Researcher: The target is the HTH-type transcriptional regulator MT1864/Rv1816-like C-terminal domain-containing protein from Streptomyces.

Target sequence: MPGYQAPDDITTIATDIMATLLDACAAVPAGGAETALDAHLAHHRGWGGSRPVPALRRALTFWTRLHGVLSLELSGQFTGMDFDPAQLFAAELDNLLASR

Starting minibinder: KRRRRRDDDDDDRGRFNAAAWRRLRRNRDDDRDDLRRLVRKLSRVIRRLMGGDDDDEEDAEEAKEELYEIMREIHIQMRKVWQRAAQ

Co-folded model of the target and the binder:
Amino acid sequence: MPGYQAPDDITTIATDIMATLLDACAAVPAGGAETALDAHLAHHRGWGGSRPVPALRRALTFWTRLHGVLSLELSGQFTGMDFDPAQLFAAELDNLLASR
Amino acid sequence: KRRRRRDDDDDDRGRFNAAAWRRLRRNRDDDRDDLRRLVRKLSRVIRRLMGGDDDDEEDAEEAKEELYEIMREIHIQMRKVWQRAAQ
Repeated sequence: MPGYQAPDDITTIATDIMATLLDACAAVPAGGAETALDAHLAHHRGWGGSRPVPALRRALTFWTRLHGVLSLELSGQFTGMDFDPAQLFAAELDNLLASR
Repeated sequence: KRRRRRDDDDDDRGRFNAAAWRRLRRNRDDDRDDLRRLVRKLSRVIRRLMGGDDDDEEDAEEAKEELYEIMREIHIQMRKVWQRAAQ
């Protein structure tokens, strides 16, 4: 990624957040059938250490759905749609917690 | 800027700006400490939500609201650190 670099502080914080999510997801039994993402992550798992592939998928899904809602909200992308982004966040979180 | 001027002091001005560099570095250290505090709070709330006692619905709802606020604040603070590093 020439020309694009995150500062070391940001990288460390992001790593700590992901490690927290990975640990929490690894502590919960994996449910459901394997997905195409699971098969892909089985070959791209170095960032997750020794944690099982379902934990990698759940950690990514947890982060991307929740951070995605917040990123869109704080960028103003929901402006004019006349709904409360906190309600969307809560709905995504409920889905994530139910599917663990 | 423009006082420019006289060029025999340009090297000294680079060194004389060390105080400005230290202020910028202290601001990044403060922002980083705030983020680490928020990540510790995040860790506690996630553990409550994913592995904790779920029998009390009011406590679960409070934890979900707390997660929203913590993640929102982390997002805001990460932008601050990123913008400051881009200077």

Modeller: All structures and binding outcomes here are computed predictions, and none has been measured.

Researcher: Will G51V let the binder engage the target more strongly?

Modeller: No, it is predicted to bind about as strongly. Glycine 51, in the binder's first helix, has no lasting contact, while valine reaches the target's A27. That small addition apparently counts for little, and the starting design remains the running best.

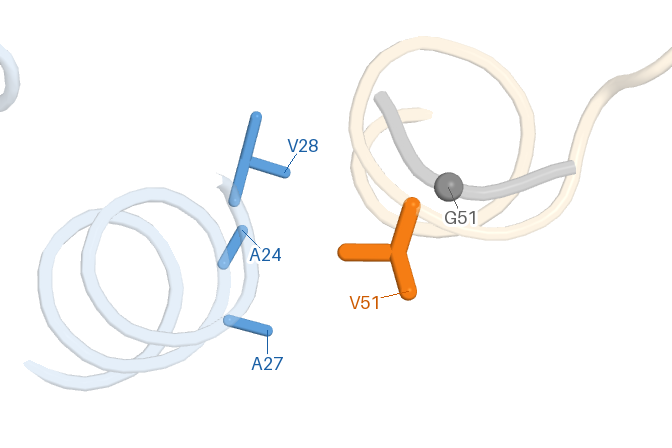
G51V near target A24, A27 and V28, with the old side chain gray, the new one orange and target residues blue. These views use one predicted model apiece and draw its polar contacts as dashes; the description keeps to bonds found in a majority of the models.

Researcher: Does K64Q/Y68F improve binding, or is it a liability?

Modeller: It's a predicted liability. In the binder's second helix, K64 lies against target L93 and forms a salt bridge with D94. Y68 rests on target L70, A86 and F89 and hydrogen-bonds to E73. The mutations remove the charge and the hydroxyl behind those polar links. Either could matter, but this design has no reliable modelled placement.

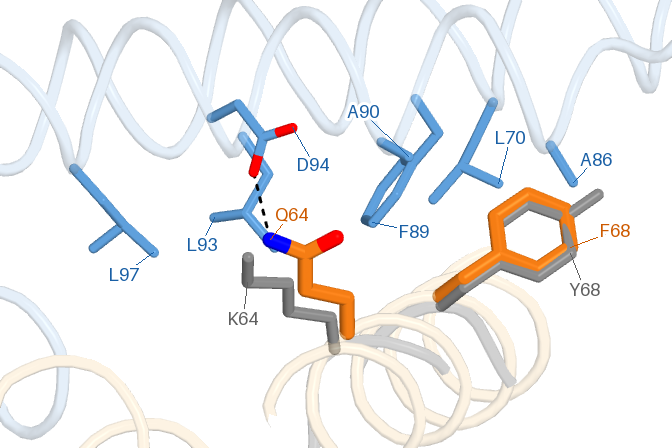
K64Q/Y68F with target L70, A86, F89, A90, L93, D94 and L97.

Researcher: How would you classify the effect of R32V/K64M on affinity: enhancing, neutral or detrimental?

Modeller: Detrimental, by prediction. R32, in the first helix, pairs with target D9, as K64 does with D94. Neither replacement can form a salt bridge, which may explain the drop, though the new contacts are uncertain.

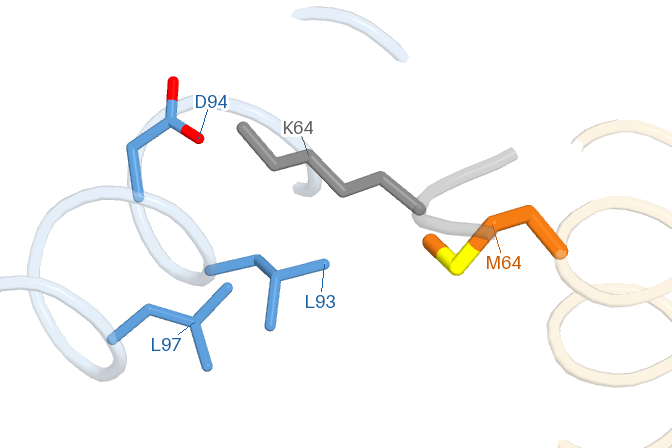
K64M, laid onto the earlier design's pose, near target L93, D94 and L97.

Researcher: Will R13E/W21F/K64M give a stronger hold?

Modeller: No, a weaker one is expected, with no dependable pose. The binder's R13, in a loop, and W21, in the first helix, have no persistent target contacts. That makes losing K64's charge the likeliest cause, though it never changes alone in these designs.

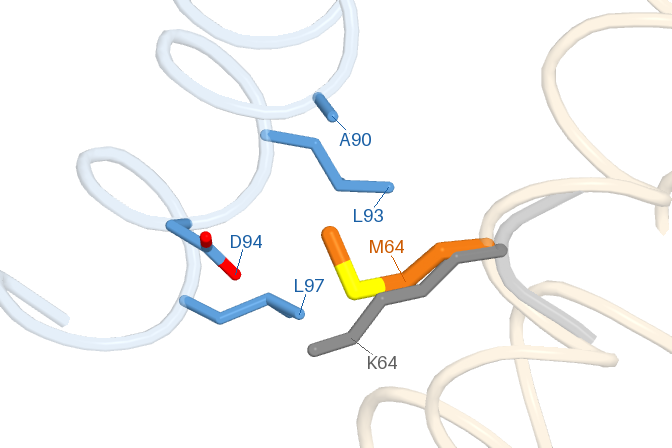
K64M beside target A90, L93, D94 and L97.

Researcher: Is Y68I an improvement or a liability?

Modeller: A large predicted liability. Short, branched isoleucine probably cannot span the target's L70, A86 and F89 as tyrosine does, and it offers E73 no hydrogen bond. Its placement is unresolved, but hydrophobicity alone seems insufficient here.

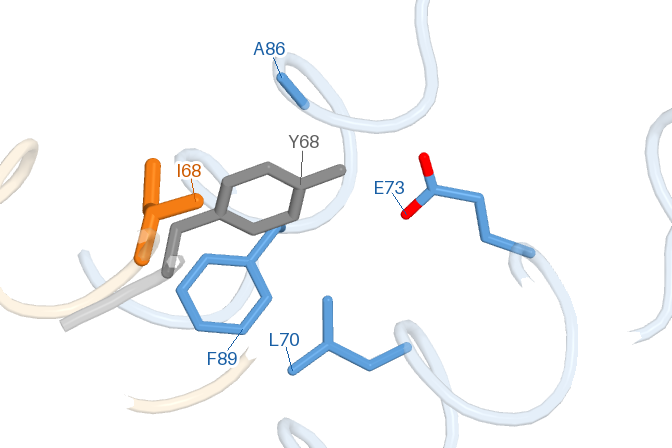
Y68I with target L70, E73, A86 and F89.

Researcher: Is I46Q/L49D enhancing, neutral or detrimental?

Modeller: Strongly detrimental in the prediction. On the first helix, I46 meets target L21 and L49 meets target L97. Polar side chains are costly to bury against leucines, a plausible explanation, although no trustworthy pose emerges.

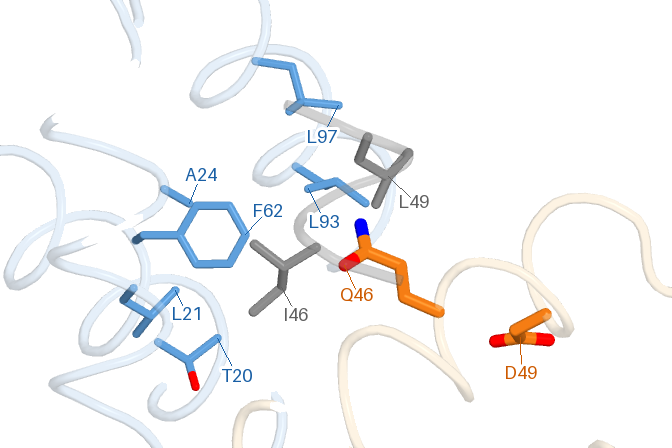
I46Q/L49D, laid onto the earlier design's pose, near target T20, L21, A24, F62, L93 and L97.

Researcher: Will L42F make the binder engage more strongly?

Modeller: Yes, predicted binding is stronger. Leucine, in the first helix, touches target I17, whereas phenylalanine also covers T20 and L21. The binder's neighbouring S43 gains a hydrogen bond to T20. The larger ring seems to fill spare room on a mostly nonpolar surface, and this becomes the running best.

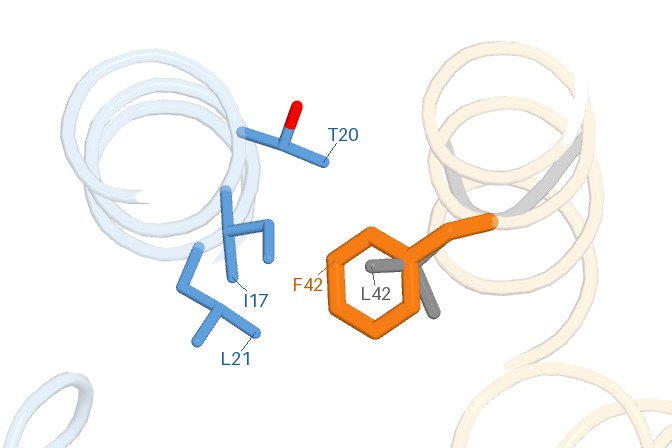
L42F against target I17, T20 and L21.

Researcher: Does R47T/Y68R help or hurt?

Modeller: It is predicted to hurt. Position 47 in the first helix stays off the target. R68 retains target A86 and F89 and forms a salt bridge with E73, but gives up L70. Binder M71 gains target H67, while the S43 hydrogen bond and binder L67's contact with F89 disappear. Neither mutation can be blamed separately, and both are dropped.

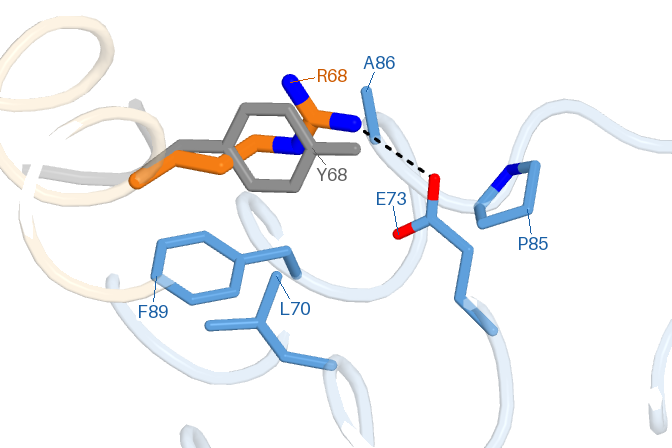
Y68R among target L70, E73, P85, A86 and F89.

Researcher: Where does R25Q/R72Q/R84W fall: enhancing, neutral or detrimental?

Modeller: Detrimental, as modelled. Binder positions 25 and 84 have no regular contact before or after. R72, in the second helix, lies along target L70 and L74 and pairs with E73, while the shorter, uncharged glutamine keeps only L70. That is the likeliest cost, though binder L67 also loses target F89.

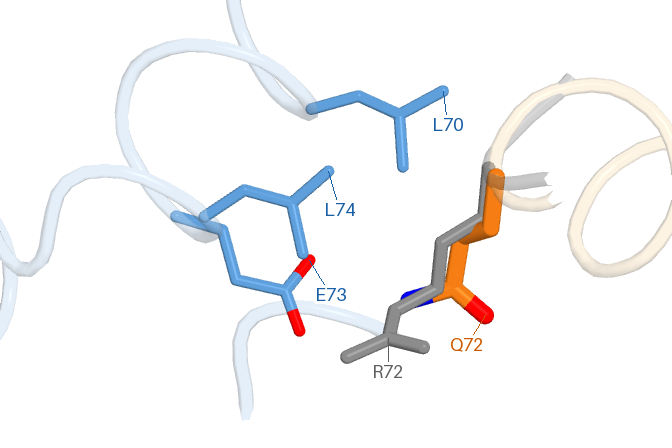
R72Q near target L70, E73 and L74.

Researcher: Will R28K/L49E/V81K strengthen the interaction?

Modeller: No, predicted binding is much weaker. Binder position 28 stays clear of the target. E49 still meets target L97, and K81, in the second helix, still meets I10, but both now put charge against hydrocarbon, probably a poor exchange. Despite some new contacts elsewhere, binder I46 loses target L21, and binder L67 loses F62 and F89.

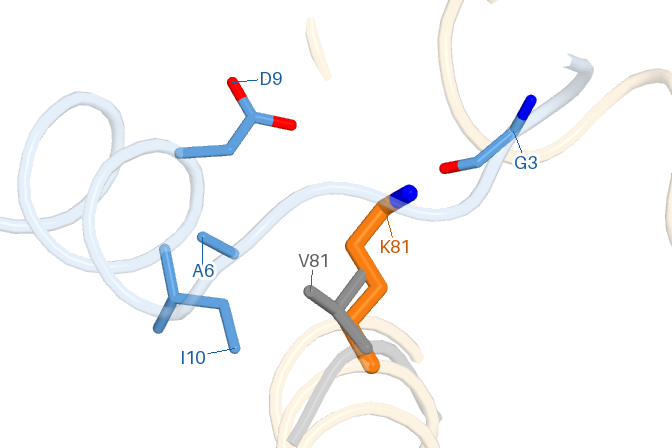
V81K with target G3, A6, D9 and I10.

Researcher: Does D34L/Y68R/H75I improve binding, or is it a liability?

Modeller: It improves predicted binding and becomes the running best. Binder position 34 remains out of contact, and R68 again trades target L70 for a salt bridge with E73. In the second helix, H75 hydrogen-bonds to target H67 and touches S71 and L74, whereas isoleucine nestles against H67, L70 and L74. Binder F42 also gains target W63, and I76 gains L74, though L67 and R72 lose some contact. Since Y68R also appears in a weaker design, nonpolar packing at 75 is an appealing explanation, but it isn't isolated.

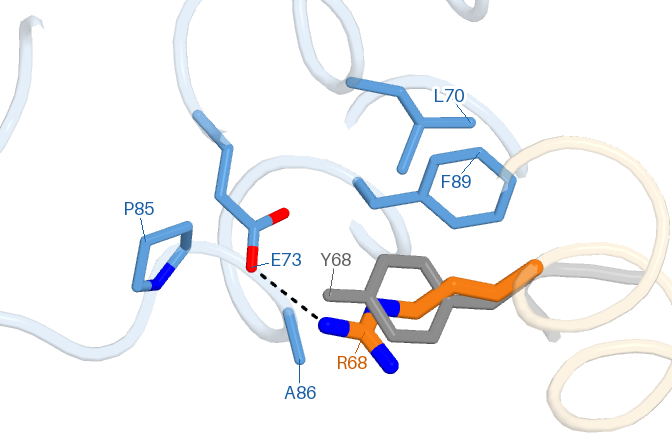
Y68R beside target L70, E73, P85, A86 and F89.

Researcher: Would you class F42M/V81L as enhancing, neutral or detrimental?

Modeller: The prediction is strongly detrimental. Methionine keeps target I17 and T20 but loses the ring's contacts with L21 and W63. Nearby, binder V39, S43 and I46 also lose contacts, while L81 touches target I10 as valine does. This suggests the ring supports the first helix's fit, though V81L may contribute to the loss.

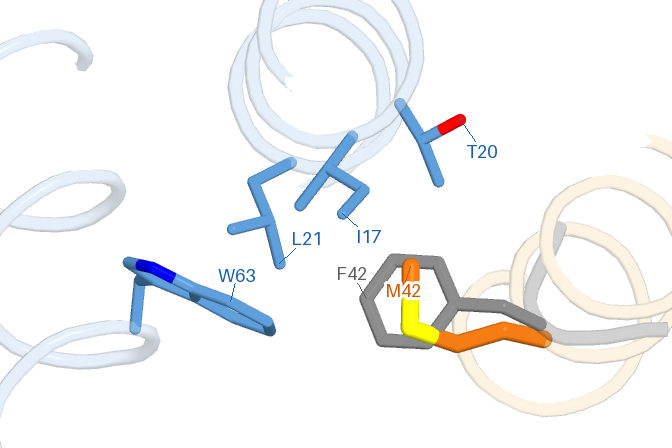
F42M with target I17, T20, L21 and W63.

Researcher: Will L49Q/R68W/I74T let it bind more strongly?

Modeller: No, far less strongly in the model. Tryptophan spreads over target L70, E73, P85, A86 and F89, but cannot form the salt bridge. Polar Q49 sits against target L97, which leucine only grazes in the running best, and binder position 74 skims I17 either way. Binder F42 loses target W63, and binder L67 swaps F62 for F89. Broader contact may not repay poorer chemistry, but the cause can't be singled out.

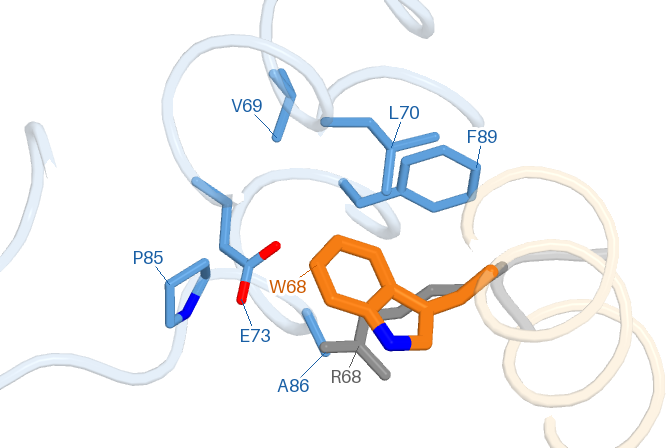
R68W among target V69, L70, E73, P85, A86 and F89.

Researcher: Is R68Y/M78G a gain or a liability?

Modeller: Neither; it's predicted to be neutral, so the running best stands. Tyrosine recovers target L70 and its hydrogen bond to E73, while glycine gives up most of the contact that M78, in the second helix, makes with target I10. Tyrosine and arginine may be comparable at 68, or the mutations may offset each other.

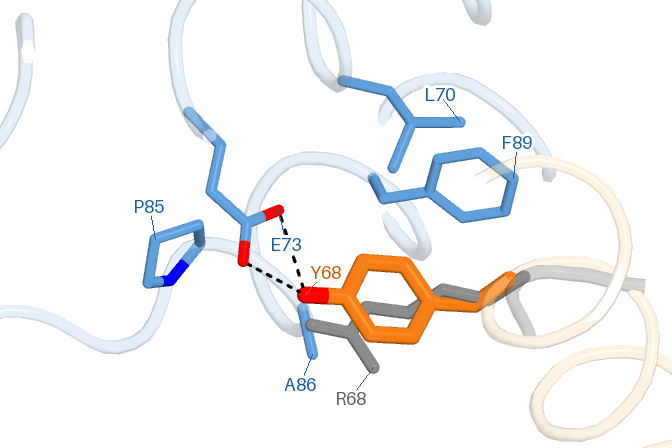
R68Y near target L70, E73, P85, A86 and F89.

Researcher: How do you classify R28K/L67I?

Modeller: Detrimental to predicted affinity. Binder position 28 again stays away from the target. L67, in the second helix, fits against target F62 and L93, but isoleucine merely brushes F89. Binder F42 and I46 also lose target W63 and L21, respectively. Branching next to the backbone probably gives the wrong shape for this site.

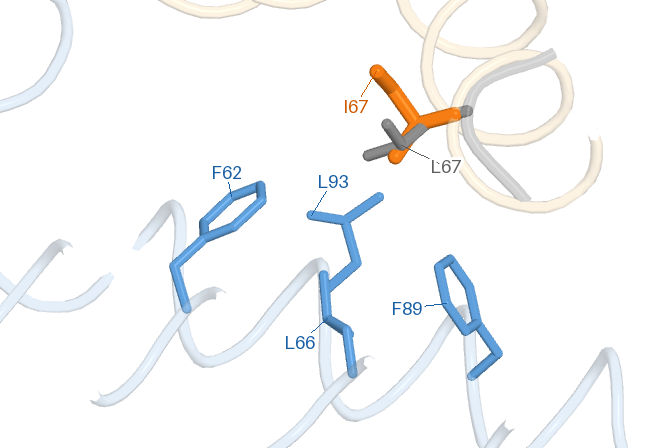
L67I with target F62, L66, F89 and L93.

Researcher: Will M50I/W82E let the binder engage more strongly?

Modeller: Yes, stronger binding is predicted, making this the running best. In the first helix, I50 keeps target A24 and F62 and adds C25, although methionine's backbone hydrogen bond to target R100 goes. In the second, E82 touches target I10 as tryptophan does, and binder L67 loses F62. Isoleucine may suit its nonpolar patch better, but the contacts don't clearly explain the gain or assign it to either mutation.

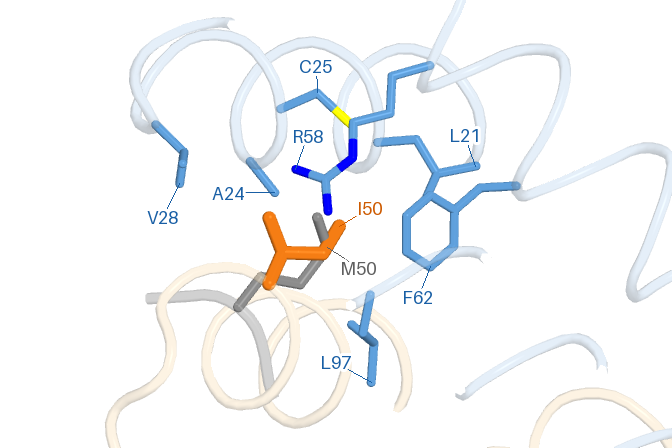
M50I among target L21, A24, C25, V28, R58, F62 and L97.

Researcher: Does E58Q improve binding, or is it a liability?

Modeller: Neither; the prediction is neutral. This second-helix position doesn't engage the target with either side chain, so its charge seems unimportant. The mutation isn't kept.

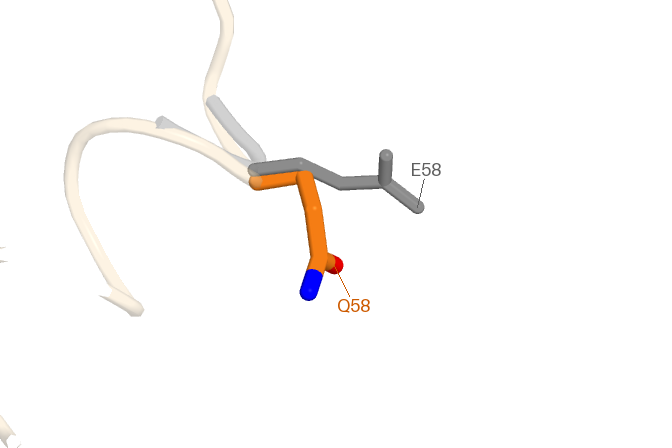
E58Q, with no target residue close enough to be drawn.

Researcher: Which design is best overall?

Modeller: The one carrying D34L/L42F/M50I/Y68R/H75I/W82E. It has a confidently modelled interface and is predicted to bind far better than the start.

Final sequence: KRRRRRDDDDDDRGRFNAAAWRRLRRNRDDDRDLLRRLVRKFSRVIRRLIGGDDDDEEDAEEAKEELREIMREIIIQMRKVEQRAAQ

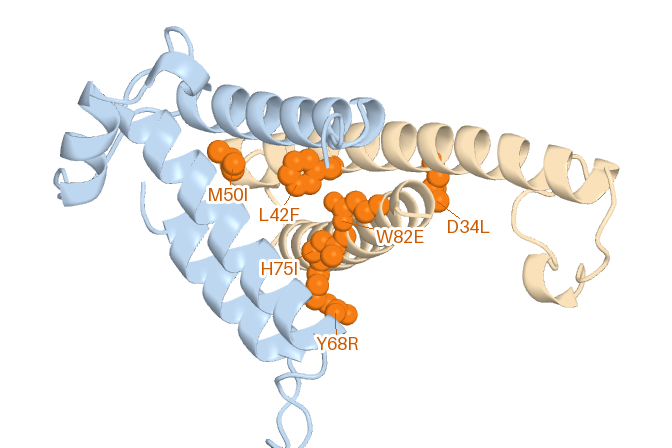
The final complex, with the target pale blue, the binder pale orange and side chains that differ from the start as orange spheres.

Researcher: What does this target want from a binder?

Modeller: The predictions favor two helices presenting well-fitted nonpolar side chains. On the first, the clearest preference is an aromatic ring at 42, against target I17, T20, L21 and W63. Binder L35, V39, I46, L49 and I50 extend that strip. On the second, binder L67, M71, I75 and I76 cover the target's surface around W63, L70, L74, F89 and L93, while M78 and V81 meet I10.

Around this core, the predictions favor long side chains with polar tips: K64 to pair with target D94, R72 along L70 and L74, and tyrosine or arginine at 68 over A86 and F89. Those at 68 and 72 can reach target E73, though neither arginine holds that salt bridge in the final model.

They argue against isoleucine at 68 and, less firmly because those mutations come in groups, against isoleucine at 67, methionine at 42, polar residues at 46 and 49, lysine at 81, and removing the positive charge at 64 or 72.